Mutating an antibody Fv against KhpA

The target is the RNA-binding protein KhpA from Candidatus Hydrogenedentes: MIPAAELVDFVVRRLVHHEDELRLETVEEEDGGVIRLTMNQEDVGRVIGRNGRTIKALRTLVSTAAGGSEKAVRVEVAE

The starting Fv, numbered sequentially along each chain (H: heavy, L: light): VH: QVQLQQPGAELVKPGASVKLSCKASGYTANYYYYHWVKQRPGHGLEWIGEILLYDGETNYNEKIQKKATLTADKSSSTAFMQLSSLTSEDSAVYYCARNLFGSGFRVWGAGTTVTVSS VL: DILLTQSPAILSVSPGERVSFSCRASQSISRELHWYQQRTNGSPRLLIKYASSLESGIPSRFSGSGSGTDFTLSINSVESEDIANYYCQQTEDYPLTFGSGTKLEIK

Folding the sequences together gives this model.
């Protein structure tokens, strides 16, 4: 099982233009984890995608790769 | 800090149209969704729709889609909502707000009070 | 449409008490639920995003929990400035919807 944070890092680095500005932070919350992404504003659209379809697909991929883990892991883009 | 600027009040007659504005102050990225939210006196919040500033993509609450039309001017960072065929049911405060997709609405305007009166 | 049912409609508590606000979704919305405070004559103010993430600048006495269909906003020690209406909101699916709200009153 690939750790969710490593999977997100791998995929997002392929989506962004300014890889050197990409920062990934993991945050533990009471009932799950958050993978928080900070990036160049030019890249935000590439990661979110039209109508959110890219970020939703990433979340699905992360959930599937975790093997149906019961622990919730959420991906968010920092504002 | 970004602020969303809305005019304070609009007085209009029944049957008329009004175009409300929501201007983002300062620099803003183009991939924000701008939302419009209606609140009648003594009532809760009702989502009208959203527009993506970047390309004008819209999503509407179907119950009010025929009433409202959302547009945006990317160069001025301004979102607009036109309300048509106004009735007393349309008297309300109309807020604009914005988010990144799926997030909470972090920034809100002060709202425009629309009064539809003979 | 995803219906958000908030209960109770009115909460009346004394200063310093803990209070909890309930929001129930008509179908699973995962953690795509956000909480807002609206004081009289004010705009809504984001308190909690994604069910449990405290927004920057919001006092730590506010917290949120839940996932799926049942969500809770809590204030661990109510202060007089917390008099307001509180709304939950989902961003899981269109149309985006708000709960009907809970009014917090201080005795």
């Amino acid at each position: 099982m690939i750790p969710a944070a490593e999977l997100v890092d791998f995929v997002v680095r392929r989506l962004v233009h300014h890889e050197d500005e990409l920062r990934l932070e993991t945050v533990e919350e009471e009932d799950g984890g958050v993978i928080r992404l900070t990036m160049n504003q030019e890249d935000v659209g590439r990661v979110i995608g039209r109508n959110g379809r890219t970020i939703k697909a990433l979340r699905t991929l992360v959930s599937t790769a975790a093997g149906g883990s019961e622990k919730a892991v959420r991906v968010e883009v920092a504002e | 800090q970004v602020q969303l600027q809305q005019p304070g009040a609009e007085l209009v007659k029944p049957g008329a149209s009004v175009k409300l504005s929501c201007k983002a102050s300062g620099y803003t990225a183009n991939y924000y969704y701008y939302h419009w939210v209606k609140q009648r006196p003594g009532h809760g919040l009702e989502w009208i729709g959203e527009i993506l500033l970047y390309d004008g993509e819209t999503n509407y609450n179907e119950k009010i889609q025929k009433k409202a039309t959302l547009t945006a001017d990317k160069s001025s960072s301004t979102a607009f909502m036109q309300l048509s065929s106004l009735t007393s049911e349309d008297s309300a405060v109309y807020y604009c707000a914005r988010n990144l997709f799926g997030s909470g609405f972090r920034v809100w305007g002060a709202g425009t009070t629309v009064t539809v009166s003979s | 449409d995803i219906l958000l049912t908030q209960s109770p409609a009115i909460l009346s508590v004394s200063p310093g008490e803990r209070v909890s606000f309930s929001c129930r979704a008509s179908q699973s919305i995962s953690r795509e639920l956000h909480w807002y405070q609206q004081r009289t004559n004010g705009s809504p103010r984001l308190l909690i995003k994604y069910a449990s993430s405290l927004e920057s600048g919001i006092p730590s006495r506010f917290s949120g929990s839940g996932s799926g269909t049942d969500f809770t906003l809590s204030i661990n020690s109510v202060e007089s400035e917390d008099i307001a209406n509180y709304y939950c909101q989902q961003t899981e699916d269109y149309p985006l919807t708000f709960g009907s709200g809970t009014k917090l009153e201080i005795k």

Every structure and outcome here is a computed prediction, with no measured affinity behind it.

Round 1 is H:p.Ala29Phe in CDR-H1, where alanine rests against target Gln41. Carrying it, the binder is probably stronger than the starting design, and becomes the baseline. Phenylalanine also reaches target Val44, likely burying more of that helix, while H:Tyr32 gains a hydrogen bond to target Glu79.

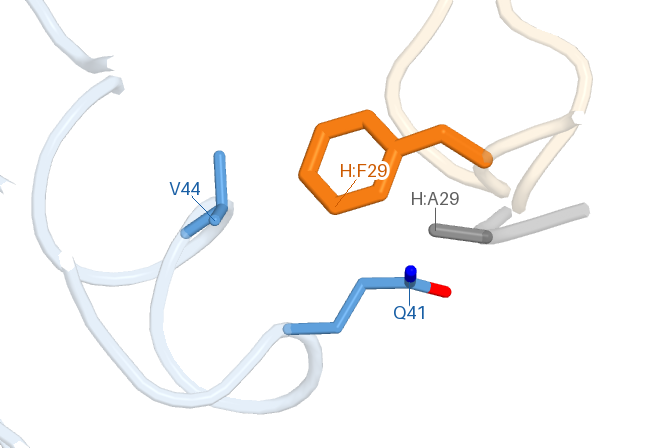
H:p.Ala29Phe beside target Gln41 and Val44, with the old side chain gray, the new one orange and target residues blue. Dashes in these pictures mark polar contacts in a single prediction; the text goes by what most predictions agree on, which may be fewer bonds.

Round 2 pairs H:p.Glu57Tyr (CDR-H2) with L:p.Arg31His (CDR-L1). The glutamate hydrogen-bonds to target Asn51's backbone; the arginine salt-bridges target Asp31 but lies near the like-charged Arg74. As a result of the pair, predicted affinity is lost. Tyrosine leans on target Arg50 and histidine only grazes Ala72, perhaps poor compensation for two polar links.

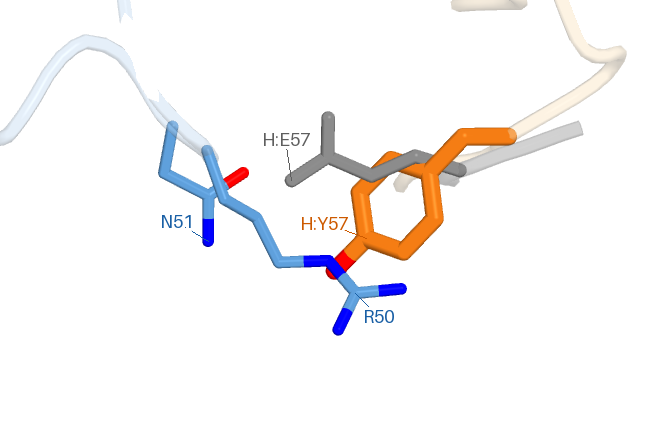
H:p.Glu57Tyr with target Arg50 and Asn51.

Round 3 combines H:p.Tyr32Phe and H:p.Phe101Leu. The tyrosine hydrogen-bonds to target Glu79, and the CDR-H3 phenylalanine lies against Ile48, Asn51, Gly52, Ile55 and Lys56. The interface is likely far worse than the baseline's. No reliable pose emerges, so the missing hydroxyl and smaller hydrophobic side chain are only suspects.

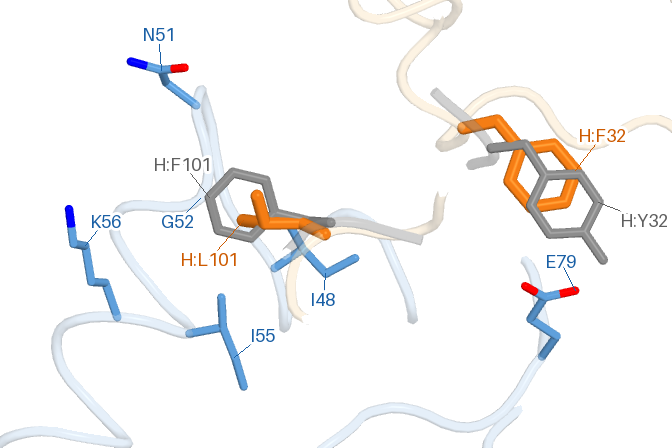
H:p.Phe101Leu and H:p.Tyr32Phe with target Ile48, Ile55, Lys56 and Glu79.

Round 4 tries H:p.Phe101Asn, at that same patch, with L:p.Ser53Trp in CDR-L2, where serine hydrogen-bonds to target Glu29. Carrying both, the binder is probably stronger, and both stay. The pose shifts: H:Asn101 hydrogen-bonds to target Val77's backbone and, through its own backbone, to Arg59, while L:Trp53 lies against Arg59 and Arg74. H:Tyr31 and H:Tyr33 gain backbone partners in target Gly49 and Asn51, though the Asp31 salt bridge goes. Amides suit exposed strand backbone and aromatic rings suit arginines, so either mutation could contribute.

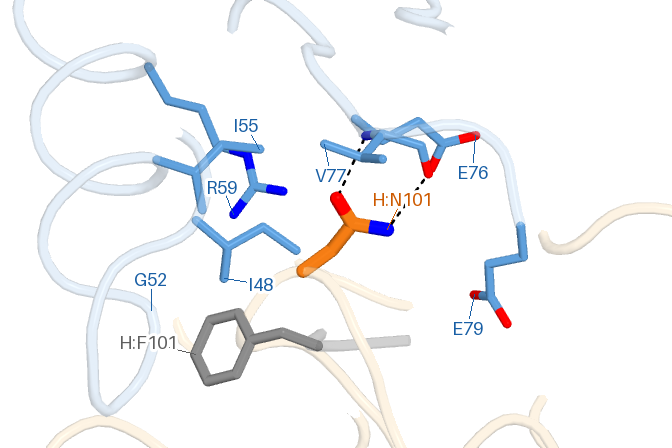
H:p.Phe101Asn with target Ile48, Arg59, Glu76 and Val77.

Round 5 brings H:p.Phe29Ser and L:p.Trp53Ser, replacing the rings on target Gln41/Val44 and Arg59/Arg74, respectively. Predicted affinity falls sharply. H:Ser29 hardly reaches Gln41, and L:Ser53 hydrogen-bonds to Asp31 and Arg74. H:Asp55 also loses its salt bridge to target Arg50. Small polar groups apparently cannot replace both broad surfaces.

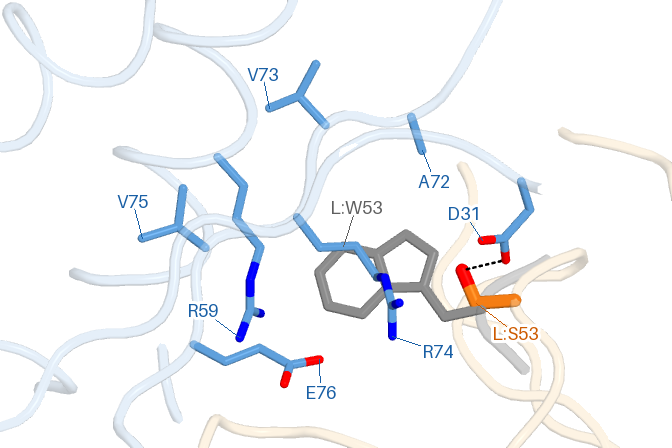
L:p.Trp53Ser with target Asp31, Arg59 and Arg74.

Round 6 is H:p.Asn101Phe plus H:p.Arg106Asn, at the CDR-H3 residues bonded to target Arg59/Val77 and salt-bridged to Glu79, respectively. The interface is likely worse than the baseline's. Phenylalanine returns to its old patch in a shifted pose, H:Asn106 finds no lasting partner, and the bonds from H:Tyr31 and H:Tyr33 to the target loop disappear. Either the shift or the lost charge pair could be responsible.

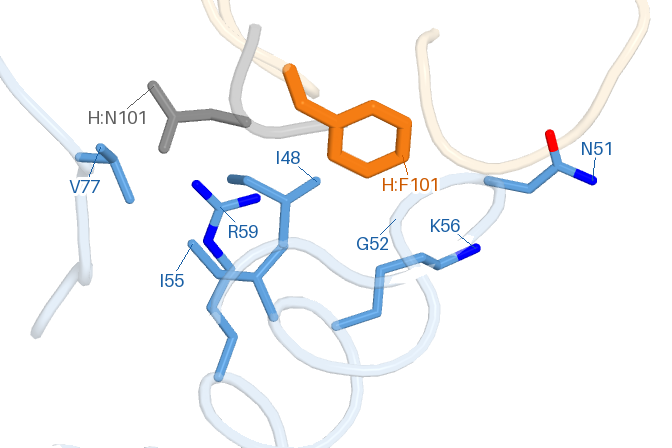
H:p.Asn101Phe with target Ile48, Ile55, Arg59 and Val77.

Round 7 joins H:p.Tyr54Ser, at a CDR-H2 residue without stable target contact, to L:p.Trp53Ser, at the ring on target Arg59 and Arg74. Carrying these, the binder is probably weaker. H:Ser54 stays unengaged, and L:Ser53 hydrogen-bonds to Arg74 but misses Arg59. Losing tryptophan is the likelier cause, though an indirect role for H:Tyr54 remains possible.

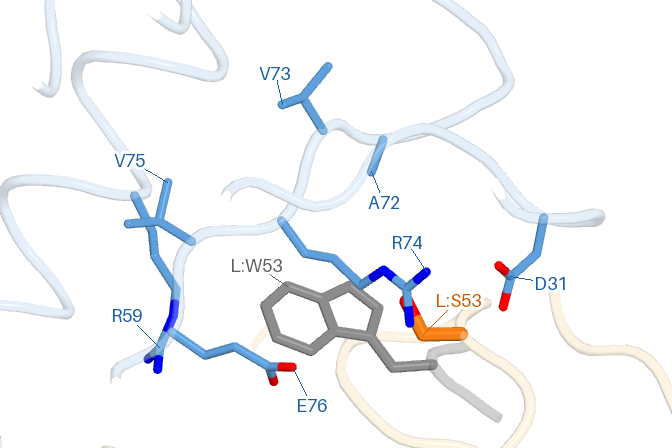
L:p.Trp53Ser with target Arg59, Arg74 and Glu76.

Round 8 makes H:p.Phe29Ile and H:p.Leu100Thr. Phenylalanine covers target Gln41 and Val44; the CDR-H3 leucine touches Ile48, Val77 and Glu79. As a result of the pair, some affinity is expected to be lost. Isoleucine keeps its predecessor's partners and adds Glu79, but threonine merely hydrogen-bonds to Glu79, and L:Tyr50 lets go of target Arg59. Uncovering hydrophobic Ile48 and Val77 is a plausible cost.

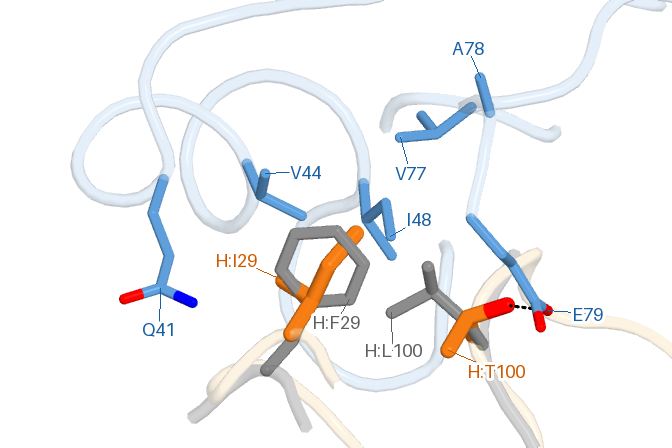
H:p.Phe29Ile and H:p.Leu100Thr with target Val44, Ile48, Val77 and Glu79.

Round 9 couples H:p.Asn101Phe with L:p.Arg31Ser. Asparagine holds target Arg59 and Val77, and arginine by now rests on Ala72. The modelled interface is much worse than the baseline's. Serine makes no lasting contact, while phenylalanine keeps the backbone bond to Arg59 but leaves Val77. The pose moves and the H:Tyr31 and H:Tyr33 loop bonds break again, suggesting that they depend on the asparagine's pose.

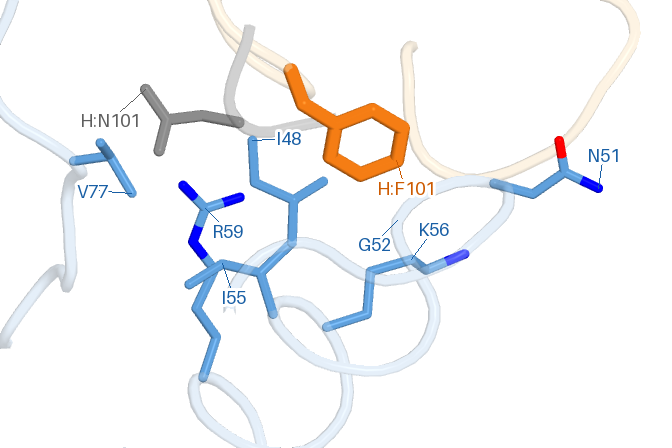
H:p.Asn101Phe with target Gly52, Ile55, Arg59 and Val77.

Round 10 is H:p.Tyr34Phe, at a CDR-H1 residue with no consistent target partner. Carrying it, the binder is probably no different, and the baseline stands. Phenylalanine is equally unengaged, so the hydroxyl seems dispensable.

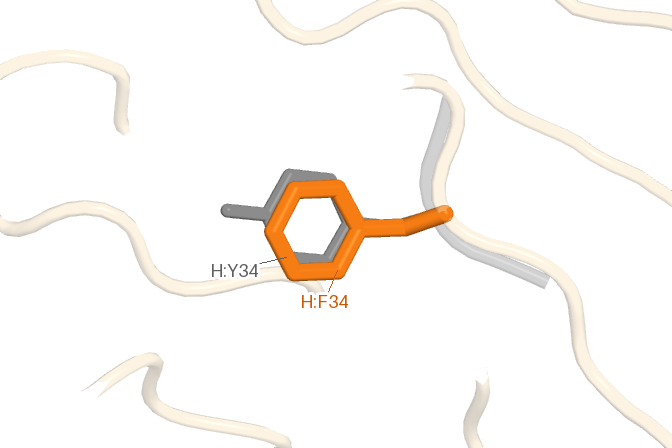
H:p.Tyr34Phe, with no target residue close enough to draw.

Round 11 is L:p.Ser52Gly in CDR-L2, where serine just brushes target Asp31. Predicted affinity is neither gained nor lost, so serine stays. Glycine makes the same glancing contact, presumably too marginal to matter.

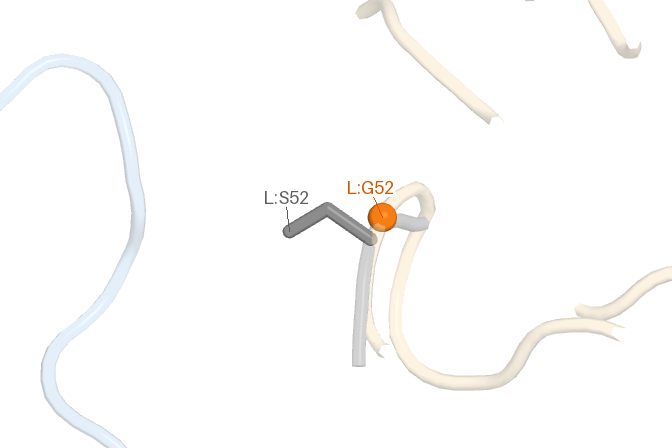
L:p.Ser52Gly, with no target residue near enough to show.

Round 12 combines H:p.Phe29Ser, at the target Gln41/Val44 contact, with H:p.Asn101His, at the Arg59/Val77 contact. The interface is likely far worse than the baseline's. Without a trustworthy pose, there are no new contacts to explain it, though H:Ser29 also featured in round 5's steep drop.

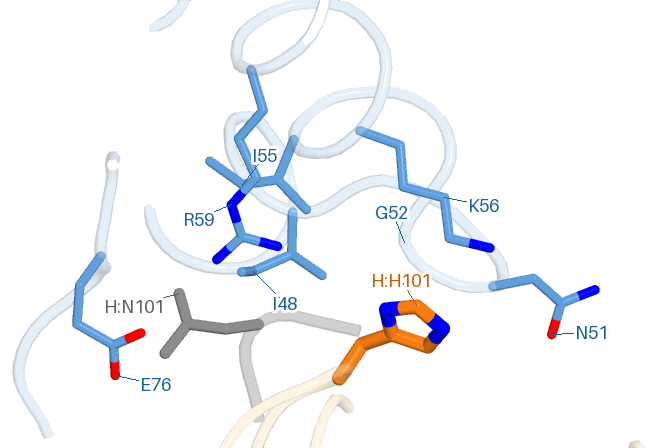
H:p.Asn101His with target Ile55, Arg59 and Glu76.

Round 13 introduces H:p.Thr28Tyr (CDR-H1) and H:p.Asp55Tyr (CDR-H2). Threonine skims target Gln41, and aspartate salt-bridges Arg50. Carrying both, the binder is probably weaker. H:Tyr28 covers Gln41 and Val44, but H:Phe29 loses Gln41 and H:Tyr55 finds no partner. The neighboring rings may compete for one surface, and the charge pair is gone.

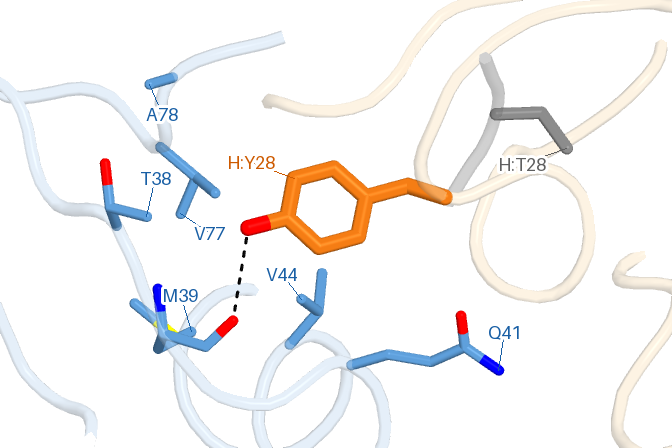
H:p.Thr28Tyr with target Gln41 and Val44, the old binder laid onto the new pose.

Round 14 makes L:p.Arg31Pro and L:p.Trp53Arg, whose original residues touch target Ala72 and Arg59/Arg74, respectively. As a result, a great deal of predicted affinity is lost. No dependable pose forms. Arginine facing two arginines could be repelled, and proline could distort CDR-L1, but both explanations are guesses.

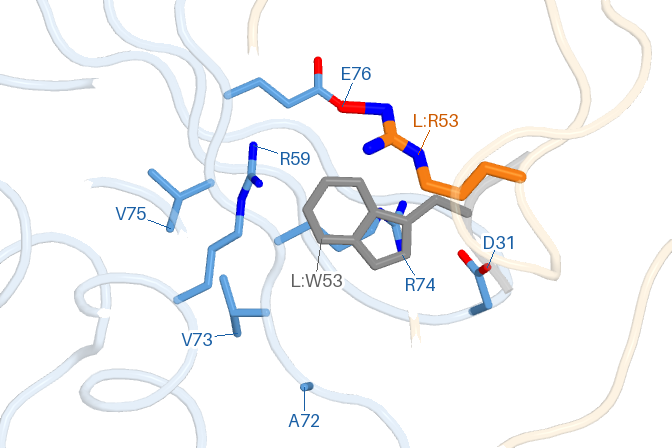
L:p.Trp53Arg with target Arg59, Arg74 and Glu76.

Round 15 pairs H:p.Asn101Phe with L:p.Glu32Asp. Asparagine bonds to target Arg59 and Val77, and the CDR-L1 glutamate salt-bridges Lys56. The interface is likely worse than the baseline's. In a shifted pose, the shorter aspartate pairs with target Arg74 instead, and phenylalanine settles on Asn51, Gly52 and Ile55. The same two tyrosine loop bonds vanish, again pointing toward position H:101, although it never changes alone.

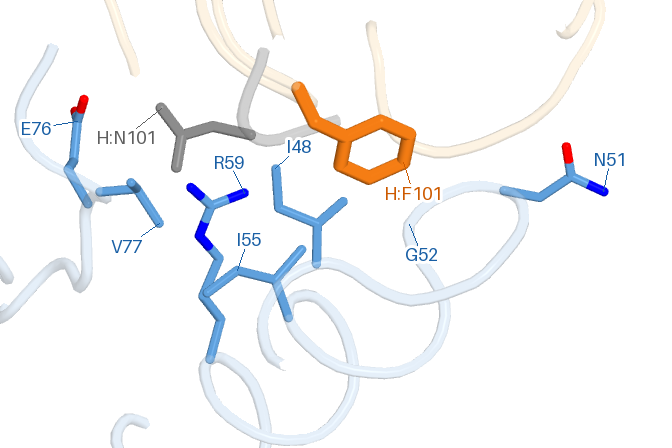
H:p.Asn101Phe with target Asn51, Ile55, Arg59 and Val77.

Round 16 tries L:p.Arg31Tyr with L:p.Tyr94Leu. Arginine touches target Ala72, and the CDR-L3 tyrosine hydrogen-bonds to Asn51. Carrying these, the binder is probably stronger, and both are kept. L:Tyr31 still meets Ala72, while L:Leu94 scarcely reaches Asn51. H:Glu50 now bonds to Asn51 and H:Glu57 contacts target Arg50, though H:Tyr31 loses its bond to Gly49. This reshuffling does not clearly explain the gain.

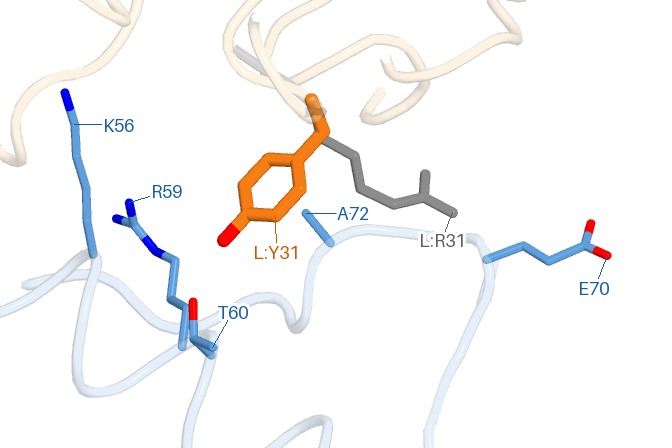
L:p.Arg31Tyr with target Lys56, Arg59 and Ala72.

The best design overall carries H:p.Ala29Phe, H:p.Phe101Asn, L:p.Arg31Tyr, L:p.Ser53Trp and L:p.Tyr94Leu. It is predicted to be far better than the start, with moderate confidence in its interface: VH: QVQLQQPGAELVKPGASVKLSCKASGYTFNYYYYHWVKQRPGHGLEWIGEILLYDGETNYNEKIQKKATLTADKSSSTAFMQLSSLTSEDSAVYYCARNLNGSGFRVWGAGTTVTVSS VL: DILLTQSPAILSVSPGERVSFSCRASQSISYELHWYQQRTNGSPRLLIKYASWLESGIPSRFSGSGSGTDFTLSINSVESEDIANYYCQQTEDLPLTFGSGTKLEIK

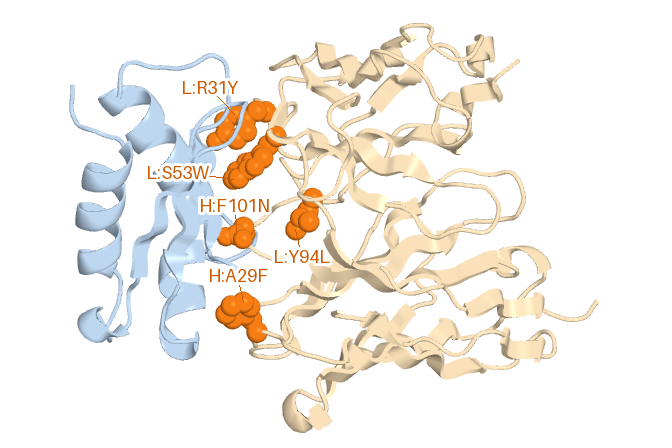
The final complex, with the target pale blue, the binder pale orange and side chains differing from the start as orange spheres.

For this target, the predictions favor hydrophobic bulk at H:29 against target Gln41 and Val44, where phenylalanine is the only gain shown by a lone mutation. Evidence from paired mutations favors leucine at H:100 over target Ile48 and Val77, asparagine at H:101 to bond with Val77's backbone, and tryptophan at L:53 beside Arg74. L:Tyr31 and L:Leu94 are supported only together.

The favored model also matches the target's charges, with H:Asp55 and H:Glu57 at Arg50, L:Glu32 at Lys56, L:Lys49 at Glu76 and H:Arg106 at Glu79. Tyrosines H:31 and H:33 hydrogen-bond to the target's Arg50–Asn51 backbone, H:32 to Glu79 and L:50 to Arg59.

The predictions argue against serine at H:29 or L:53, arginine at L:53, restoring phenylalanine at H:101 and giving up the salt bridges, though each was tested alongside another mutation. Trimming H:Tyr34 to phenylalanine or L:Ser52 to glycine is expected to change little.